Q: What is the target?

A: It is a DNA-binding transcriptional regulator of the MarR family, from Actinomycetota, and the sequence may cover just one domain.

Q: The target sequence is: MDQIEELRYLVLAAQRDGSRRLAEALRPLDVTAAQAEVLTILASASQPLSVKELGAQLVCEPGSPSRLTRTITAAGLAELSTDPADARVTRVTLTPQGRAKASAIAEIERRFHEELRSVLPDSAELDGLIATLRQLAEAGPSGQALARRREAENKPK

The starting design, an 81-residue minibinder, is: MSLREEYEKLYKIFKKYKDGMDEEEAEDAMIHFDVFEILIDAVEKNPDASEEFEEIVEDMFEKFRKRFLKLVKKVEEREKQ

Co-folded model of the target and the binder:
Amino acid sequence: MDQIEELRYLVLAAQRDGSRRLAEALRPLDVTAAQAEVLTILASASQPLSVKELGAQLVCEPGSPSRLTRTITAAGLAELSTDPADARVTRVTLTPQGRAKASAIAEIERRFHEELRSVLPDSAELDGLIATLRQLAEAGPSGQALARRREAENKPK
Amino acid sequence: MSLREEYEKLYKIFKKYKDGMDEEEAEDAMIHFDVFEILIDAVEKNPDASEEFEEIVEDMFEKFRKRFLKLVKKVEEREKQ
């Protein structure tokens, strides 16, 4: 097995096992990983997002922003409204219950990230690994969605 | 009884009956106990936690408690066979 083949399978193995563990930890909260991603994005947003803007930031299920929003709305976690400037635009905001659920998700994810950090190298090597993975991922649509999400979190207002 | 006291009471029951559970039942129960320890700790350590956060943790824990006690009854019935 050469280095590129090994790298490809290591990324796949880490994603498969990590995704399974996170989904298991989210089960007591009655949310899927894709729903948790939506709630997390909405909780971090400084203003209501359109369904299109939300969809542009999704990594877990990038093709399903309308279905995911309708699901969390039906669960009482979000509300939909019409943009006052453009009636064709649907805006999404969290309810107080949705913000509480997002906070619970964040607590679970914090523990999950602490466990990841315990098996990863020190910050300098980790920074280099992240930079390499960004170059690889941002060549495609999922990495570009993550880049948009990172930029939105850093935007003033 | 506080949420922490209810958790600890339930966890003692888990320790008592866990050897009678199959691997999937014990693992799923352990995942739930780990999650609720995290969430209850968050409620306790944040005196400004919203009422909604405390309520959602309490509601989720009560749902788990009901399901878990059904599992314990099932395990007790297996031991009578």
């Amino acid at each position: 097995m050469d280095q590129i083949e090994e790298l490809r399978y290591l990324v796949l193995a880490a994603q498969r096992d990590g995704s399974r563990r996170l989904a298991e930890a989210l089960r007591p909260l009655d949310v899927t990983a894709a729903q948790a991603e939506v709630l997390t994005i909405l909780a971090s947003a400084s203003q209501p997002l359109s369904v299109k803007e939300l969809g542009a930031q999704l990594v877990c299920e990038p093709g399903s922003p309308s279905r995911l929003t309708r699901t969390i709305t039906a669960a009482g976690l979000a509300e939909l409204s019409t943009d006052p400037a453009d009636a064709r635009v649907t805006r999404v905001t969290l309810t107080p219950q949705g913000r509480a659920k997002a906070s619970a998700i964040a607590e679970i994810e914090r523990r999950f990230h602490e466990e990841l950090r315990s098996v990863l190298p020190d910050s300098a090597e980790l920074d280099g690994l992240i930079a390499t993975l960004r170059q690889l991922a941002e060549a495609g649509p999922s990495g570009q969605a993550l880049a948009r999400r990172r930029e939105a979190e850093n935007k003033p207002k | 009884m506080s949420l922490r006291e209810e958790y600890e009471k339930l966890y003692k029951i888990f320790k008592k009956y866990k050897d009678g559970m199959d691997e999937e039942e014990a693992e799923d129960a352990m995942i739930h106990f780990d999650v609720f320890e995290i969430l209850i700790d968050a409620v306790e350590k944040n005196p400004d936690a919203s009422e909604e956060f405390e309520e959602i943790v309490e509601d989720m824990f009560e749902k788990f408690r009901k399901r878990f006690l059904k599992l314990v009854k099932k395990v007790e019935e297996r031991e009578k066979q």

Where is the site?

A: It is mostly helical, spanning target residues R20 to D30 and P96 to E115, and faces the binder's second and third helices. All structures and binding outcomes here are computed, not measured.

Q: Assess whether the binder mutation I31Q damages binding.

A: It does; predicted binding suffers. In helix 2, glutamine rests against target E24 just as isoleucine does, but binder V35 loses contact with target A25. A polar amide probably fits this patch less well than a branched hydrocarbon. The starting design remains the parent, the best so far.

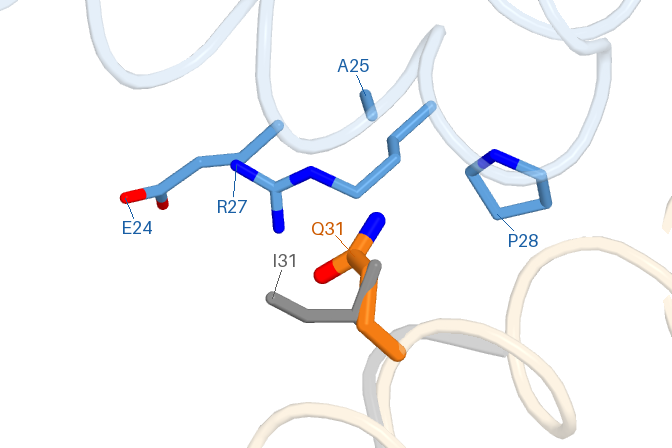
I31Q near target E24, A25, R27 and P28, with the old side chain gray, the new one orange and target residues blue. Dashes in these pictures mark polar contacts in a single prediction; only those that persist from model to model count as bonds in the text.

Q: How does I38E alter the way the binder recognises the target?

A: Predicted recognition worsens, so the parent stays. In helix 2, isoleucine lies against target E107, I108 and R111. Glutamate keeps the last two and forms a salt bridge with target R110, but brings negative charge close to E107, while binder F53 loses target A100. Repulsion and poorer packing may outweigh the new bridge.

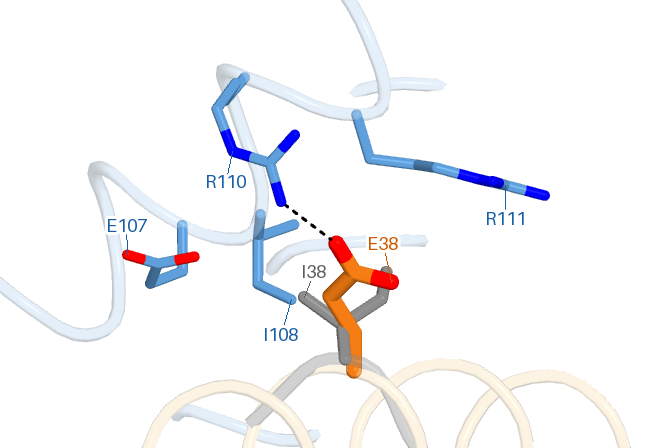
I38E beside target E107, I108, R110 and R111.

Q: Claim: the V35D variant and the parent bind about equally. True or false?

A: False; the variant is predicted to bind far worse and is dropped. Valine in helix 2 nestles among target A25, P28 and I108, all nonpolar. With aspartate, no reliable binding arrangement emerges, plausibly because burying a charge there is costly.

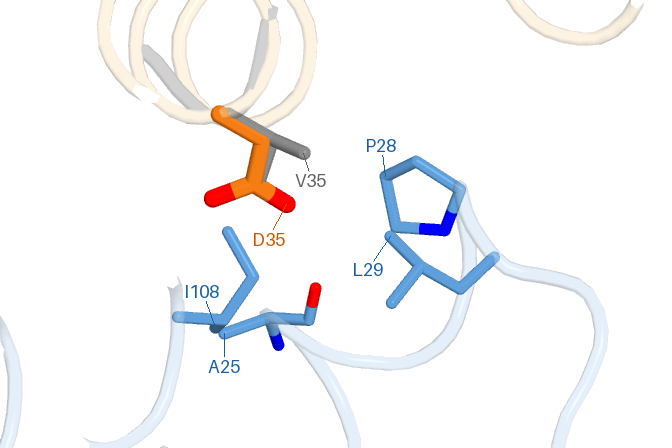
V35D, overlaid on the parent's pose, with target A25, P28, L29 and I108.

Q: Assess whether D28W/I38Q/E52I/M60L damages binding.

A: It does; predicted binding suffers badly, and the parent stands. In the parent, D28 forms a salt bridge with target R27 and I38 lies along the target's E107–R111 stretch. In helix 3, E52 and M60 touch target P96 and L29 respectively. The variant cannot be placed with confidence, and no single mutation can be blamed.

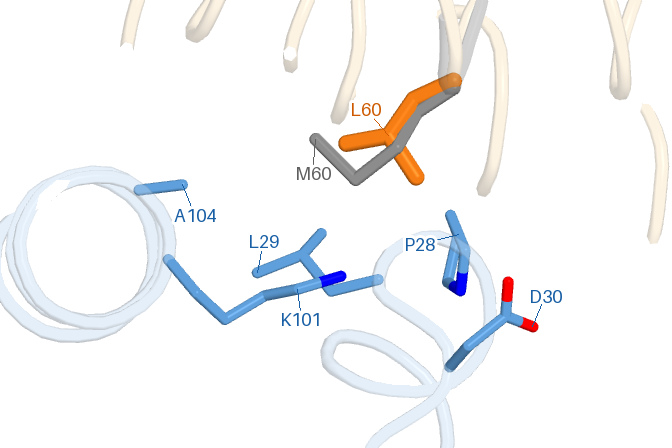
M60L, overlaid on the parent's pose, with target P28, L29, D30, K101 and A104.

Q: How does F36V/M60A alter recognition?

A: Predicted recognition improves, and this becomes the parent. Position 36 in helix 2 only grazes target P28 either way, while A60 sits against P28 instead of methionine's partner, L29. Binder D28 switches its salt bridge from target R27 to R20, which binder E24 now also pairs with. However, D28 nears the like-charged target E24, and binder I38 loses target I108. Smaller side chains may let the helices settle differently, though neither mutation is tested alone.

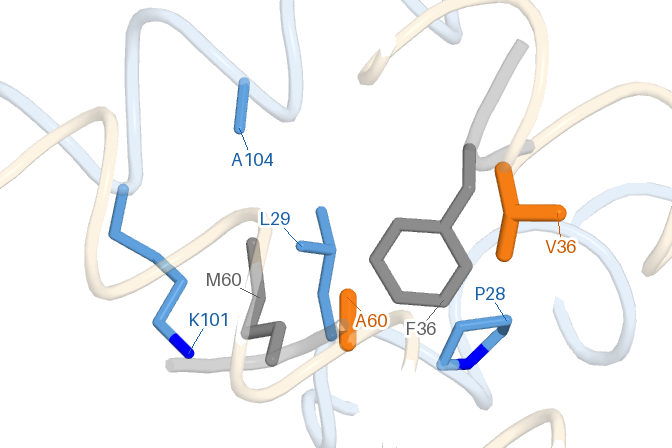
M60A and F36V with target P28, L29, K101 and A104.

Q: Claim: I31V/V35E/L39I/F53L binds about as well as the parent. True or false?

A: False; predicted binding is far weaker, with no dependable pose, so it is discarded. The parent's I31 covers target R21, E24 and A25; V35 and L39 share target I108; and F53 in helix 3 spans target A100, S103 and A104. The acid at 35 is a suspect, given V35D, but the other mutations could contribute.

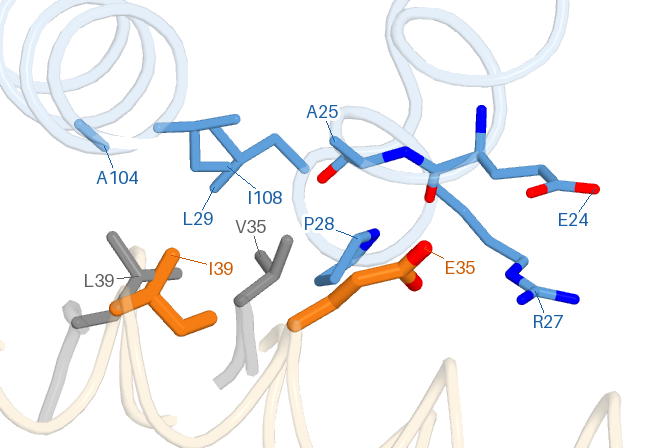
V35E and L39I with target E24, A25, R27, P28, L29, A104 and I108.

Q: Assess whether K63R damages binding.

A: It doesn't; predicted binding improves, and K63R is carried forward. Lysine in helix 3 touches target D30 and forms a salt bridge with it. Arginine lies against both D30 and target P28, and hydrogen-bonds to the P28 backbone, although the bridge is absent from this model. Its longer reach and broad guanidinium group probably suit this junction of helix and loop.

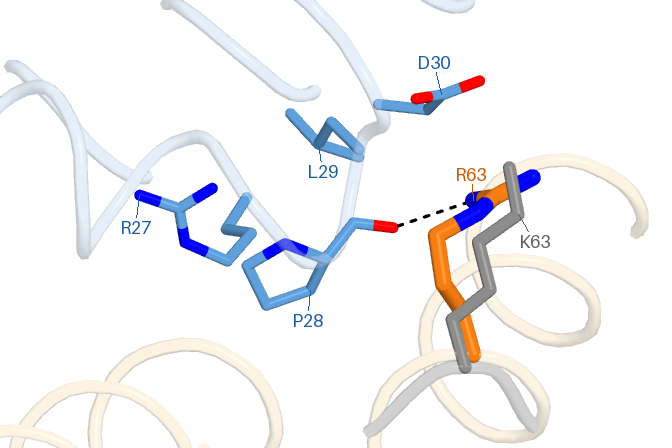
K63R beside target R27, P28, L29 and D30.

Q: How does F53L/I56K alter recognition?

A: Predicted recognition worsens sharply, and the parent is kept. F53 and I56 together cover target A100, K101, S103 and A104, whereas the variant finds no convincing placement. Leucine offers less surface, and lysine could repel K101, so either might be responsible.

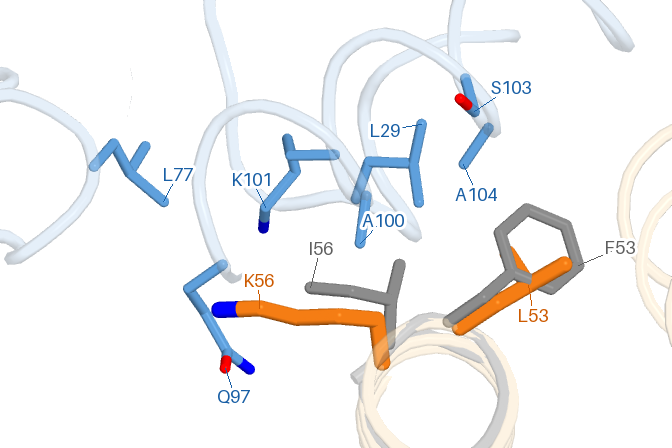
I56K and F53L, overlaid on the parent's pose, with target L29, L77, Q97, A100, K101, S103 and A104.

Q: Claim: E27Q/D28N/H32F/E55F and the parent bind about equally. True or false?

A: False; the variant is predicted to bind far worse and is set aside. It adopts a different pose in which none of the mutated residues holds a steady contact. Binder E27 and E55 are marginal in the parent, but D28 pairs with target R20, and H32 in helix 2 touches target P28 and hydrogen-bonds to the side chain and backbone of target E24. Losing those polar links may explain the shift.

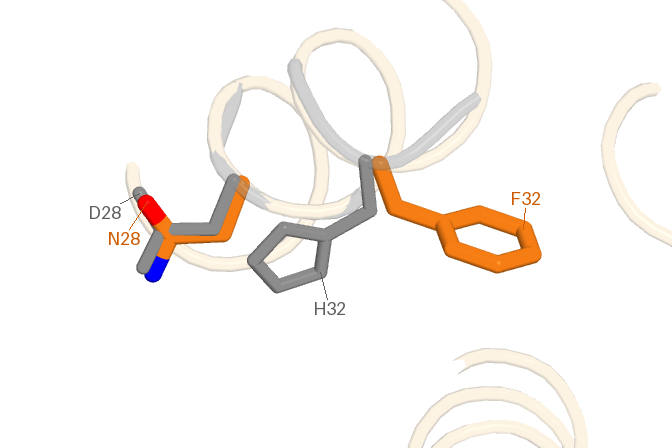
H32F and D28N, with the parent overlaid on the new pose and no target residue close enough to draw.

Q: Assess whether D28E/I31F/I38M/E55M damages binding.

A: It does; predicted binding falls steeply, leaving the parent in place. F31 keeps isoleucine's partners, M38 adds target I108, and M55 loses a faint touch on target Q97. Binder residues 24 and 28 both lose their salt bridges to target R20, while E28 remains near the acidic target E24. That may hurt, as may the bulk at 31, but the causes cannot be separated.

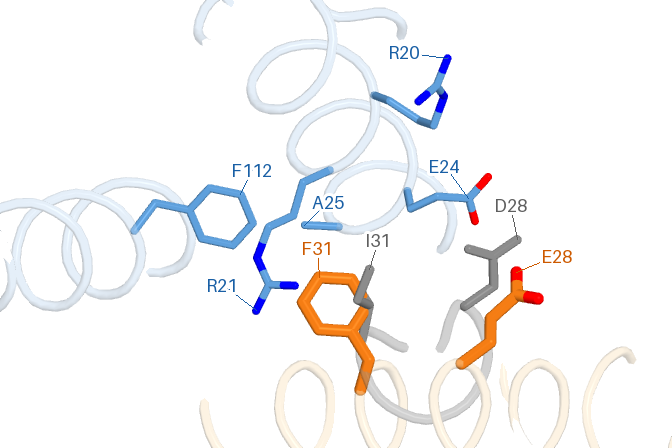
I31F and D28E with target R20, R21, E24, A25 and F112.

Q: How does H32R alter recognition?

A: Predicted recognition worsens, so histidine stays. Arginine still touches target P28, but trades histidine's hydrogen bonds to target E24 for a salt bridge and puts positive charge near target R27. The compact ring seems better matched to a spot flanked by both charges.

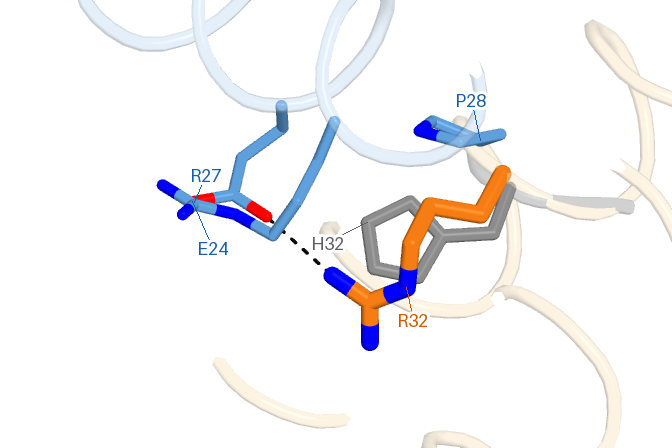
H32R beside target E24, R27 and P28.

Q: Claim: H32K/A60L binds about as well as the parent. True or false?

A: False; it is predicted to bind far worse and is not kept. Lysine holds none of histidine's contacts with target E24 and P28, and the binder's salt bridges to target R20 disappear. L60 adds target L29 to alanine's P28 contact, and binder E37 pairs with target R111, evidently without compensating. Losing histidine is a plausible cause, though leucine may also matter.

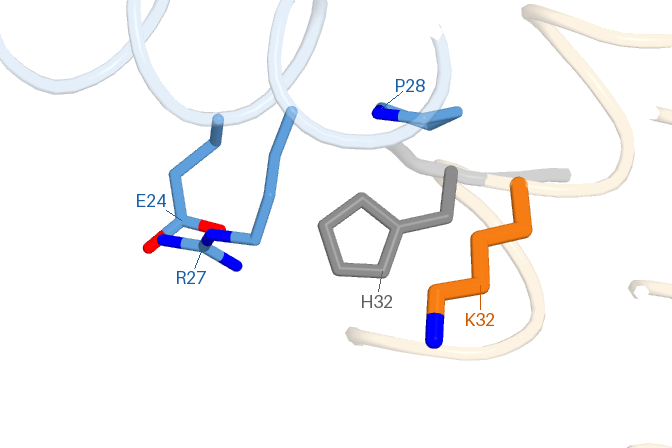
H32K beside target E24, R27 and P28.

Q: Assess whether D34M/A42K/I56V/R67W damages binding.

A: It doesn't; predicted binding improves, making this the parent. In helix 2, M34 reaches target R111 where aspartate has no lasting contact, and K42 adds a salt bridge to alanine's contact with target E107. In helix 3, V56 keeps target A100 and K101, while W67 only brushes target E24 and R27, removing arginine's like-charge contact with R27. Binder H32 packs more against target E24, and binder L39 loses target I108. Better charge matching may help, but the credit belongs to the set.

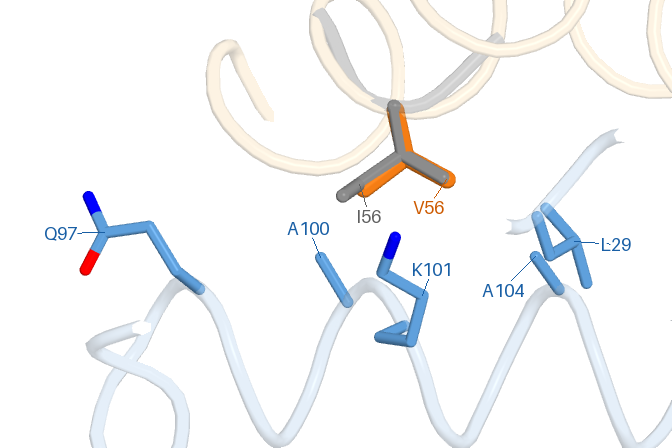
I56V with target L29, Q97, A100, K101 and A104.

Q: How does E55Q alter recognition?

A: Predicted recognition is essentially unchanged, and the parent stays. Neither side chain at this helix 3 position engages the target consistently, so its charge seems to matter little.

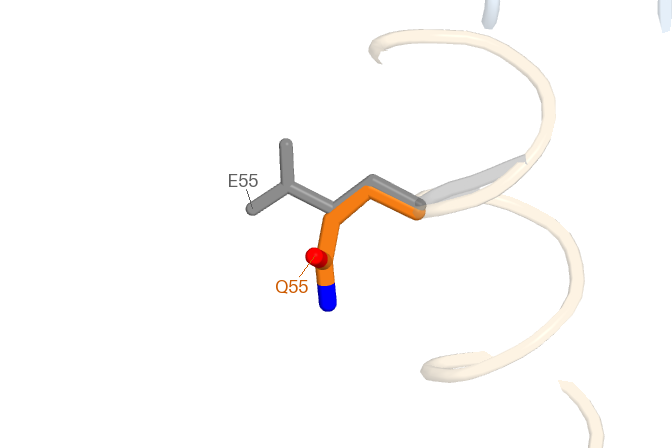
E55Q, with no target residue close enough to draw.

Q: Claim: E24K/E27R and the parent bind about equally. True or false?

A: True, about equally by prediction, and the parent is retained. Binder E24 in helix 2 gives up its salt bridge to target R20, and position 27 loses a glancing contact with target R21. That bridge therefore looks dispensable, which cautions against blaming earlier declines on its loss alone.

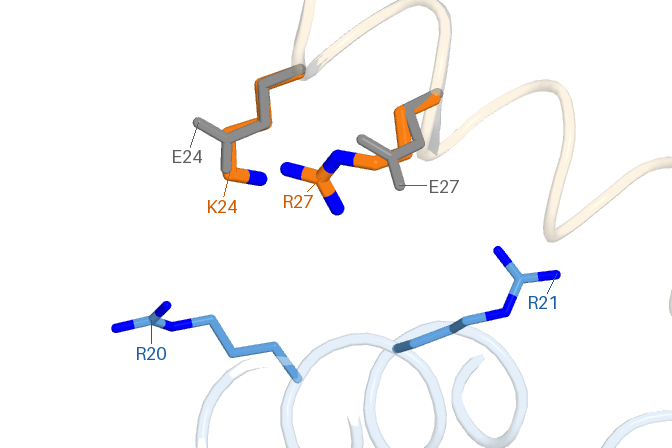
E24K and E27R near target R20 and R21.

Q: Assess whether I31Y/I38Y/L39K/R63E damages binding.

A: It does; predicted binding suffers severely, no trustworthy pose emerges, and the parent stands. Tyrosines may crowd the target surfaces that I31 and I38 cover, lysine puts a charge where L39 meets target A104, and glutamate replaces an arginine that in this parent both bonds to the target P28 backbone and pairs with target D30. Any of these could contribute.

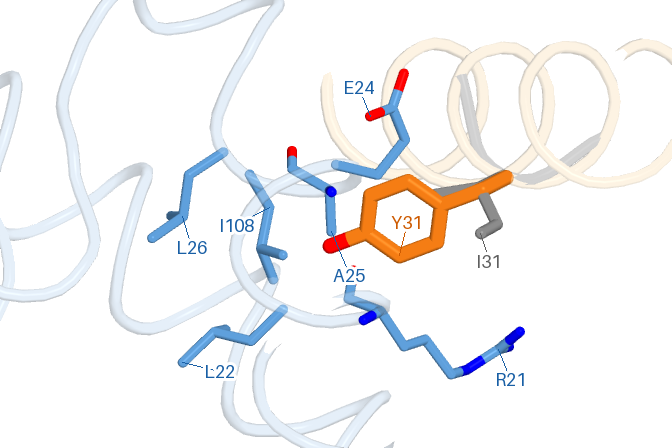
I31Y, overlaid on the parent's pose, with target R21, L22, E24, A25, L26 and I108.

Q: Which design is best overall?

A: The one carrying D34M/F36V/A42K/I56V/M60A/K63R/R67W. It has a confidently modelled interface and is predicted to bind far better than the start.

Its sequence is: MSLREEYEKLYKIFKKYKDGMDEEEAEDAMIHFMVVEILIDKVEKNPDASEEFEEVVEDAFERFRKWFLKLVKKVEEREKQ

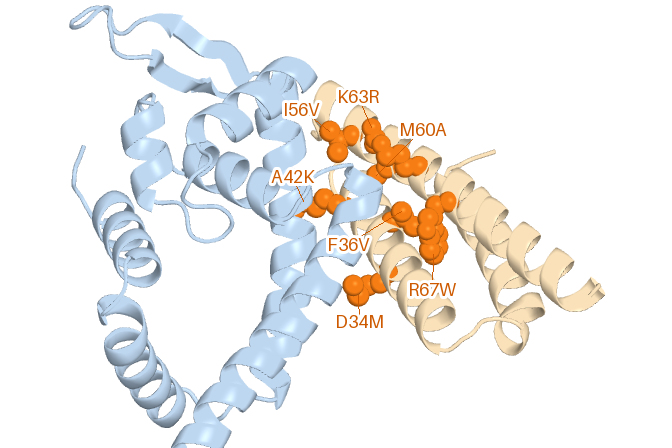
The final complex, with the target pale blue, the binder pale orange and side chains that differ from the start as orange spheres.

Q: What does this target want from a binder?

A: The predictions favor a nonpolar centre: binder V35 against target A25, P28 and I108, flanked by isoleucines at 31 and 38. Binder L39, F53 and V56 extend it over target A100 to A104, though these positions are only changed in groups.

Around that centre, they favor histidine at 32 to hydrogen-bond with target E24, and arginine at 63 to reach the target's P28 backbone and D30. With less certain individual credit, they favor binder D28 facing target R20, M34 on target R111, K42 opposite target E107 and a small residue at 60. Binder positions 24, 27 and 55 appear tolerant of charge changes.

They disfavor acids at 35 or 38, glutamine at 31 and long basic side chains at 32. A new salt bridge is not enough when it displaces well-fitted contacts or puts like charges side by side.